Scientist: The target is a thioredoxin family protein from Lactobacillaceae. The site spans its N-terminal tail, exposed strands and neighboring helices.

Target sequence: MSTIDKTLTLINFENNWCAQCYTQRPIINKISHDFNSYLNVRVVNSDVHPEPAKKYNVYSAPSTILLRDGKIVEKITRFIDQSQLTTLIKYYL

Starting antibody Fv: VH: QVQLQQWGAGLLKPSETLSLTCAVYGNSVSSYFWSWIRQPPGKGLEWIGEILNEDLIIYNPSLKSRVTMSVDTSKNQFSLKVSSVTAADTAVYFCARDLDGKYALDVWGKGTTVTVSS VL: QSVLTQPPSASGTPGQRVSISCSGSSSNIGGRNVWWYQQLPGTAPKLLIFDNNKRPSGVPDRFSGSKSGTSASLAISGLRSEDEADYYCAAYDNRISAAVFGTGTKVTVL

This is the structural model for those sequences.
Amino acid sequence: MSTIDKTLTLINFENNWCAQCYTQRPIINKISHDFNSYLNVRVVNSDVHPEPAKKYNVYSAPSTILLRDGKIVEKITRFIDQSQLTTLIKYYL
Amino acid sequence: QVQLQQWGAGLLKPSETLSLTCAVYGNSVSSYFWSWIRQPPGKGLEWIGEILNEDLIIYNPSLKSRVTMSVDTSKNQFSLKVSSVTAADTAVYFCARDLDGKYALDVWGKGTTVTVSS
Amino acid sequence: QSVLTQPPSASGTPGQRVSISCSGSSSNIGGRNVWWYQQLPGTAPKLLIFDNNKRPSGVPDRFSGSKSGTSASLAISGLRSEDEADYYCAAYDNRISAAVFGTGTKVTVL
Repeated sequence: MSTIDKTLTLINFENNWCAQCYTQRPIINKISHDFNSYLNVRVVNSDVHPEPAKKYNVYSAPSTILLRDGKIVEKITRFIDQSQLTTLIKYYL
Repeated sequence: QVQLQQWGAGLLKPSETLSLTCAVYGNSVSSYFWSWIRQPPGKGLEWIGEILNEDLIIYNPSLKSRVTMSVDTSKNQFSLKVSSVTAADTAVYFCARDLDGKYALDVWGKGTTVTVSS
Repeated sequence: QSVLTQPPSASGTPGQRVSISCSGSSSNIGGRNVWWYQQLPGTAPKLLIFDNNKRPSGVPDRFSGSKSGTSASLAISGLRSEDEADYYCAAYDNRISAAVFGTGTKVTVL
């Protein structure tokens, strides 16, 4: 069992009417796999679970929130490619 | 090693509020998502919800109206409340760590038996 | 109806191979990873398989998982008496927006 305290969490917001979420989802899956030891990843459907999106002031999809020690360090309210997202994650590690 | 120790009242009357606490040893409670799961006698497992922090709580929609979860970072604990209990809430309740945020529950508490009397 | 369906029981003699199926749909296993849990009598569940086919540290390699289409399978090779337990598959379901556990399979060693 891992005893590592993860400091970084990625929250990806989708909704039911989001065409670009199809393109974003494989990138989120790849990032989750590559950074498994350092990063929590959660995909949230804001049509089913609207409270987290409201709390983070997210009103569109796809959107990506990066938390470090529970605080927002990045808020991206558009599609983000794998290279850009990888660069952001590495910066905050 | 990471360990979970859980406790709470085991015998309730209908309409009371179930309250359970899970203490985390070997990890910061802020570092992972934490789940609650229940198992009625002789039956299978039902996921209740998960919490990272006060801004990111995900409840099973079938239970959402009666369930509240919280984290206390100063005590390194997380908690479950289920309001307005009935006999259908009789179960063993488990707390668990979600290793990756994708429901890989790799560390479990030993369970708390909760009985709702008539 | 149950979202993830398993046979209620399976049995084998020591040394045999036992397989447990988990039938889902496109809203769960078809698009999501599958986990397996072992629950010995009177104990909490234990993570046996994650990400369809990966074993946590300490799980013997005689336990293996696979996934095809909307179904998953757990295989136990070299069956031992200590494998007598309940086994649950699990996956996230997009329609009900919750993690779900399968109906469970009691494995008996004869």

Colleague: All structures and binding effects here are predicted rather than measured. Numbering runs sequentially along each chain; binder residues are marked heavy or light, and unmarked ones are the target's. Initially, heavy E50 and heavy D98 form salt bridges with R42, while CDR-H1 holds the tail.

Scientist: What do heavy N27→S and heavy D55→N do?

Colleague: The prediction is about level, so the start remains the baseline. Hydrogen bonds to T3 and D5 disappear, as does the salt bridge to K55. The pose also changes, so we can't conclude that those contacts are dispensable.

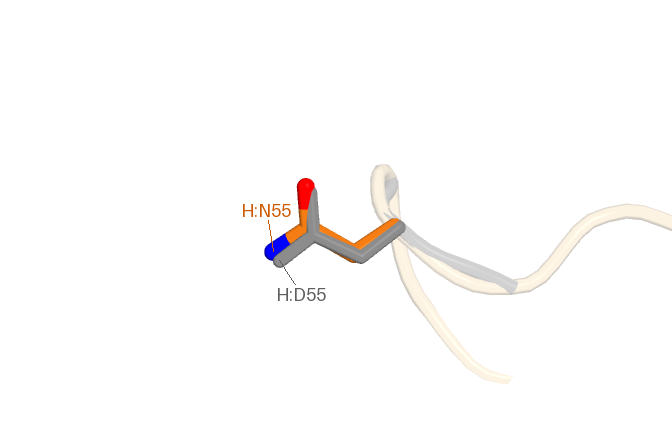
Heavy D55→N, with the old binder laid onto the new pose, old side chain gray and new orange; target residues, otherwise blue, are too distant to be drawn. The close-ups each come from a single predicted structure, whose polar contacts are dashed; the text counts only contacts that most of the models share.

Scientist: And heavy N27→G, heavy D100→G, light G31→S and light S97→D?

Colleague: That trial comes out behind in the prediction. Heavy G100 gains a backbone hydrogen bond with V41, and light D97 adds a hydrogen bond to H49. But heavy G27 loses the bonds to T3 and D5, and other tail contacts go too, perhaps outweighing the gains.

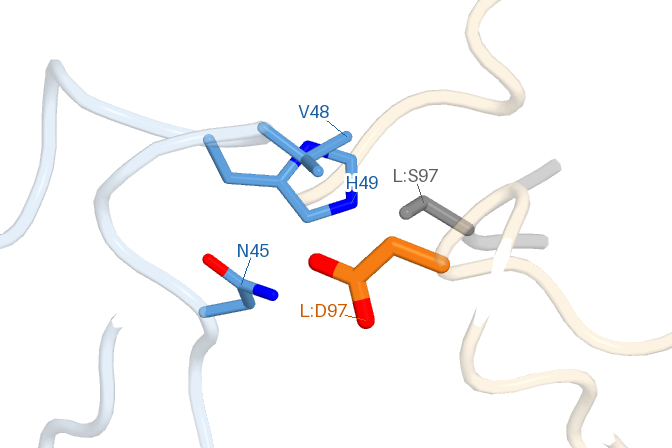
Light S97→D beside target N45, V48 and H49.

Scientist: What about heavy N27→G with heavy K102→S?

Colleague: The modelled interface deteriorates sharply. The swaps remove side chains that bonded to the tail and to S32. No reliable pose emerges, so any new contacts are unknown.

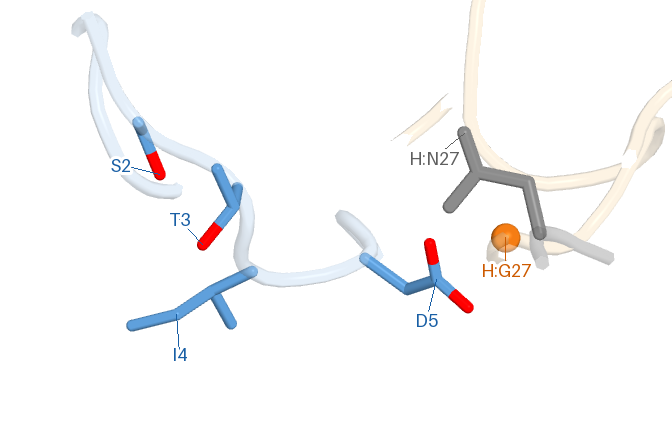
Heavy N27→G with target S2, T3, I4 and D5.

Scientist: How do heavy S28→R and heavy F33→E fare in CDR-H1?

Colleague: They make a poorer predicted binder, despite new salt bridges to D5 and R42. The ring's packing against T9 and N40 goes, and CDR-H2 loses packing against T9, K55 and Y56. Added charge pairs apparently don't compensate.

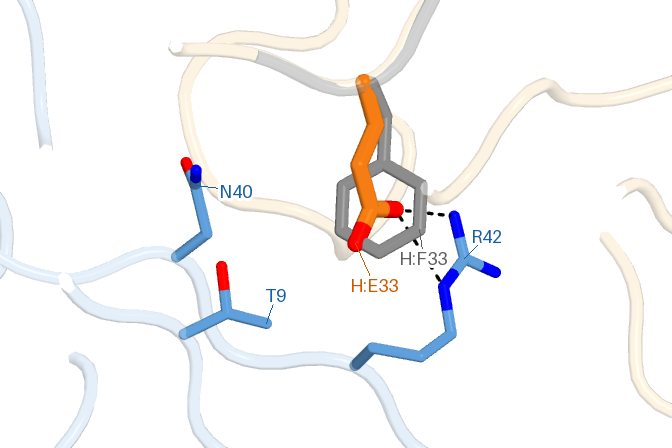
Heavy F33→E near target T9, N40 and R42.

Scientist: Suppose heavy F33→E comes with heavy D98→S, heavy G101→A and light K54→I?

Colleague: The modelled interaction gets much weaker, with no dependable pose. All three original heavy residues contacted R42, so disturbing its surroundings is a plausible cause, though no swap is isolated.

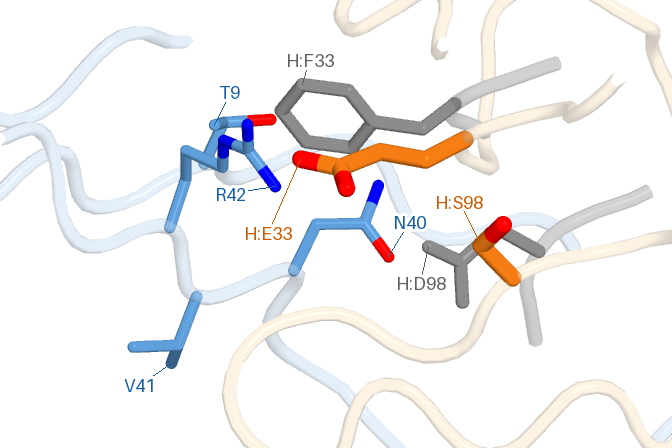
Heavy F33→E and heavy D98→S with target T9, N40, V41 and R42.

Scientist: What happens with heavy Y59→S and heavy L99→E?

Colleague: The pair is predicted to boost binding and becomes the baseline. In CDR-H3, heavy L99 offered K6 only a backbone hydrogen bond. Glutamate keeps it, adds a salt bridge to that lysine and bonds to N36. Heavy 59 merely grazes H49 either way, making glutamate the likelier contributor.

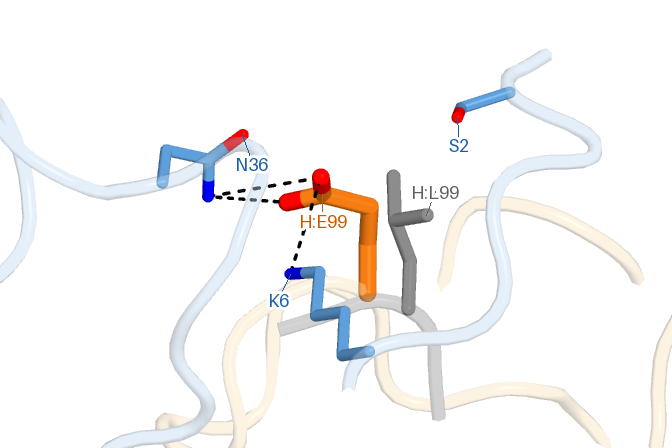
Heavy L99→E among target S2, K6 and N36.

Scientist: And light S97→D by itself?

Colleague: It is predicted to diminish binding. This CDR-L3 position keeps its bonds to N45 and H49, but elsewhere CDR-H3 loses contacts with V41, and light R32 loses its salt bridge to E14. Accommodating aspartate may shift the wider interface.

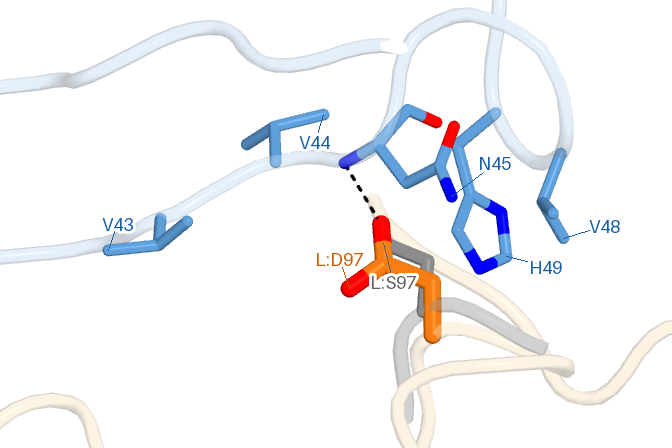
Light S97→D alongside target V44, N45, V48 and H49.

Scientist: What of heavy E50→R, heavy I58→L, heavy D98→F and heavy E99→Y?

Colleague: That is a far poorer predicted binder, which can't be placed with confidence. The acids that paired with R42 and K6 are gone, and the incoming arginine could repel R42.

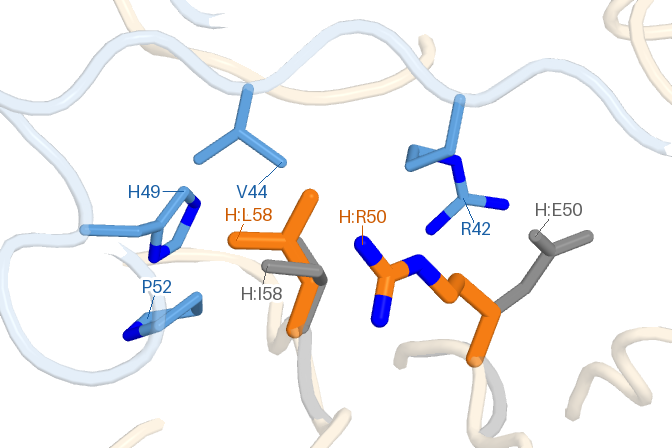
Heavy E50→R and heavy I58→L, laid onto the earlier design's pose, with target R42, V44, H49 and P52.

Scientist: How about heavy G26→D, heavy L52→I, light R32→H and light N94→G?

Colleague: The modelled interface deteriorates. Heavy I52 still rests against T9, and heavy 26 stays peripheral. However, light H32 gives up the arginine's contacts with E14 and R25, and light G94 loses a backbone bond to N45, suggesting the light swaps matter more.

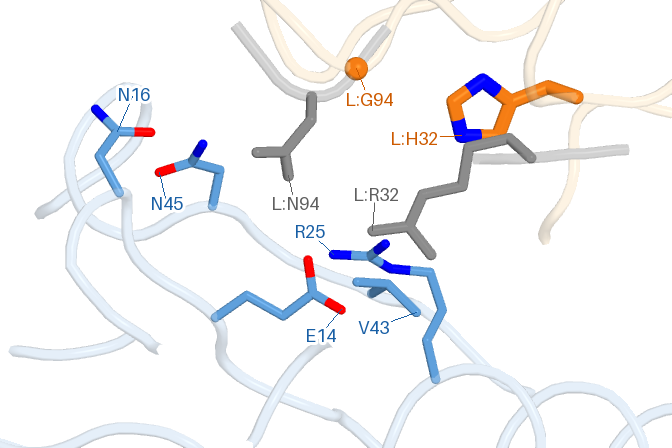
Light N94→G and light R32→H with target E14, R25 and N45.

Scientist: What does heavy F33→M do alone?

Colleague: It comes out ahead in the prediction and joins the baseline. Methionine lies against R42 but leaves T9 and N40, while heavy D55 regains packing with Y56. Those contacts don't clearly explain the gain, but a ring appears unnecessary here.

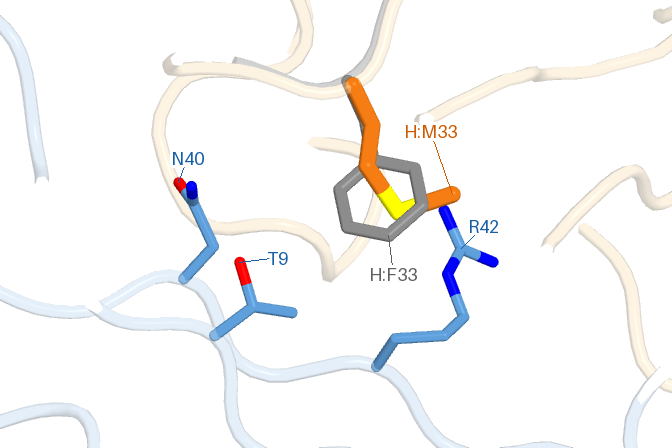
Heavy F33→M near target T9, N40 and R42.

Scientist: And heavy D98→Y?

Colleague: With that swap, the modelled interaction gets weaker. Aspartate formed a salt bridge with R42; tyrosine only brushes V41, and neighboring backbone bonds to K6 and V41 disappear. A small acid seems to suit both the arginine and the loop's fit.

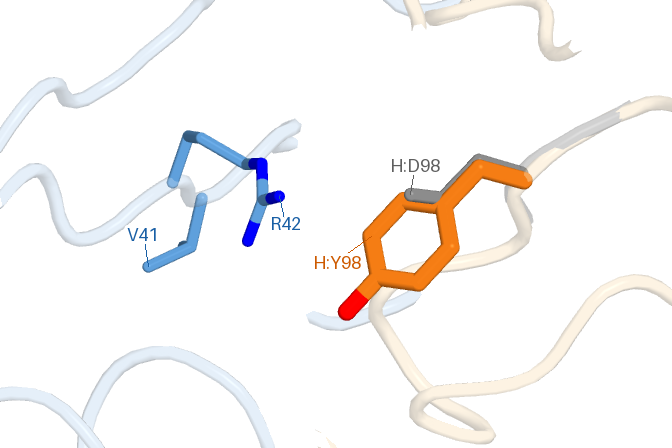
Heavy D98→Y beside target V41 and R42.

Scientist: What follows from heavy M33→F, heavy I58→F, heavy S59→Y and heavy D100→N?

Colleague: The modelled interface improves, making this the baseline. In CDR-H2, heavy F58 keeps isoleucine's contacts with V44 and H49, and its larger ring also reaches R42 and P52. Heavy N100 sheds a charge while keeping the backbone bond to V41. The other swaps restore starting residues. Broader packing may help, but the credit can't be divided.

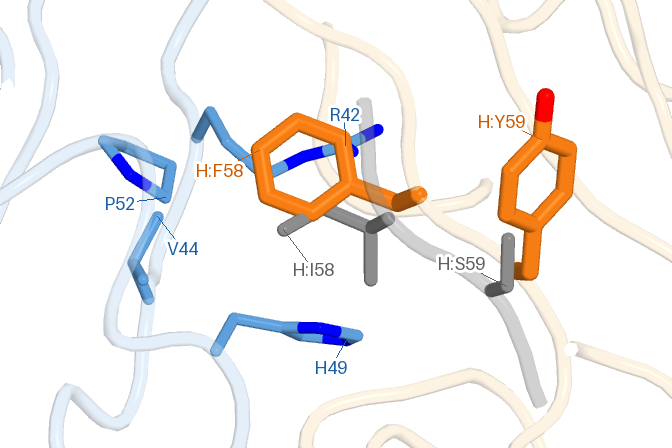
Heavy I58→F and heavy S59→Y with target R42, V44, H49 and P52.

Scientist: Take heavy E99→L, heavy N100→D, heavy K102→S and light N94→D. What then?

Colleague: Together they come out behind in the prediction. Leucine cannot keep the salt bridge to K6 or the bond to N36. Short heavy S102 loses lysine's bonds to N29, S32 and V41, and light D94 lets go of N45. Any of these losses could contribute.

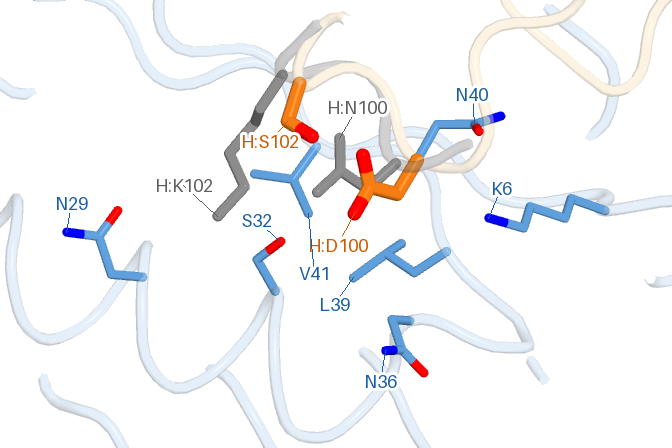
Heavy N100→D and heavy K102→S with target K6, N29, S32 and V41.

Scientist: And heavy Y32→L, heavy F33→H, heavy L52→G and light R32→S?

Colleague: These are predicted to diminish binding greatly. The tyrosine's bond to I4, the packing over T9 and the salt bridge to E14 all vanish. The smaller replacements make glancing contact at most, probably loosening several patches at once.

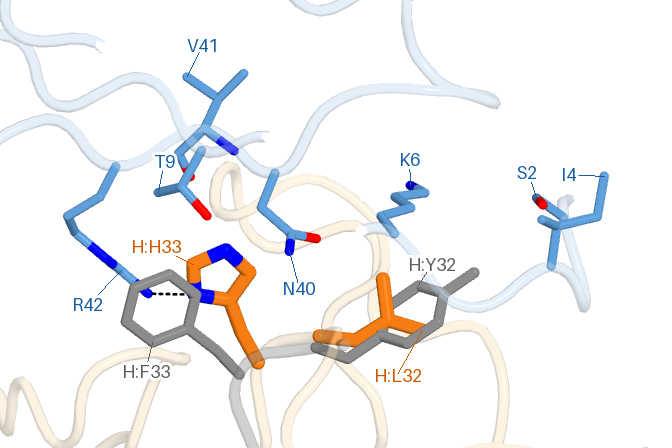
Heavy F33→H and heavy Y32→L with target I4, K6, T9, N40 and R42.

Scientist: How do heavy F33→V, heavy F58→S, heavy G101→D and heavy Y103→Q compare?

Colleague: The trial falls far behind in the prediction. Heavy V33 still touches R42 and heavy S58 bonds to it, but the rings' broad packing is lost. Heavy D101 loses glycine's backbone bond to R42, and heavy Q103 has no lasting contact. The enclosure around R42 seems to come apart.

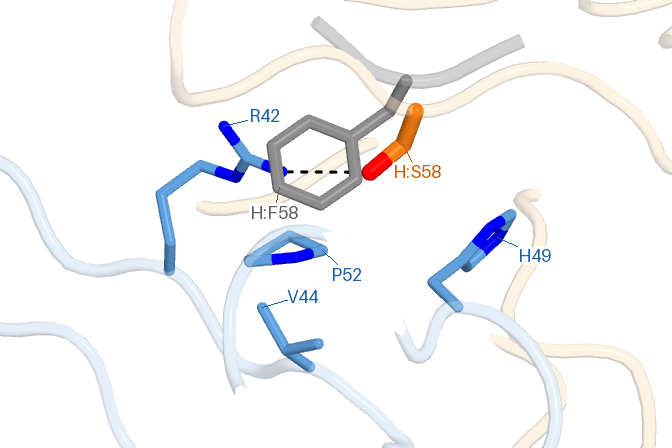
Heavy F58→S beside target R42, V44, H49 and P52.

Scientist: Which design is best overall?

Colleague: The one differing from the start by heavy I58→F, heavy L99→E and heavy D100→N. It is a far better predicted binder than the start, with a confidently modelled interface.

Its sequence: VH: QVQLQQWGAGLLKPSETLSLTCAVYGNSVSSYFWSWIRQPPGKGLEWIGEILNEDLIFYNPSLKSRVTMSVDTSKNQFSLKVSSVTAADTAVYFCARDENGKYALDVWGKGTTVTVSS VL: QSVLTQPPSASGTPGQRVSISCSGSSSNIGGRNVWWYQQLPGTAPKLLIFDNNKRPSGVPDRFSGSKSGTSASLAISGLRSEDEADYYCAAYDNRISAAVFGTGTKVTVL

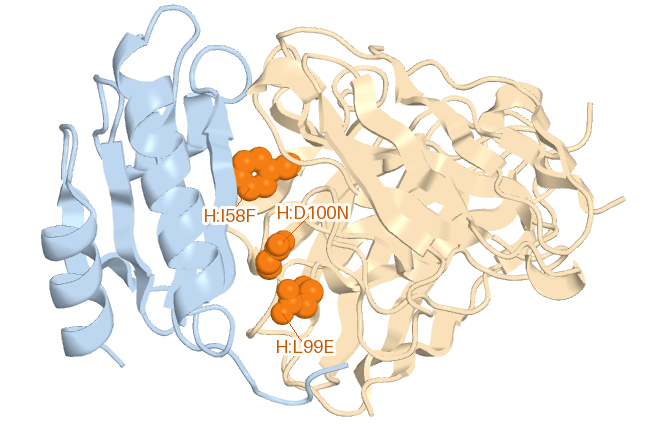
The whole final complex, target pale blue and binder pale orange, with side chains that differ from the start as orange spheres.

Scientist: So what does this target want from a binder?

Colleague: The predictions favor surrounding R42 with acids at heavy 50 and heavy 98, phenylalanine or methionine at heavy 33, and aromatic rings at heavy 58 and heavy 103. They favor glutamate at heavy 99 facing K6, with heavy N100, heavy G101 and heavy K102 making backbone bonds to V41 and R42. At the edges, the best model uses heavy N27 and heavy Y32 to hydrogen-bond the tail, light R32 to pair with E14, and neutral light S97 beside H49.

They disfavor tyrosine at heavy 98 and aspartate at light 97, each tried alone. Grouped swaps add a more tentative warning against removing the acids, shrinking the packing side chains or trading their coverage for extra salt bridges.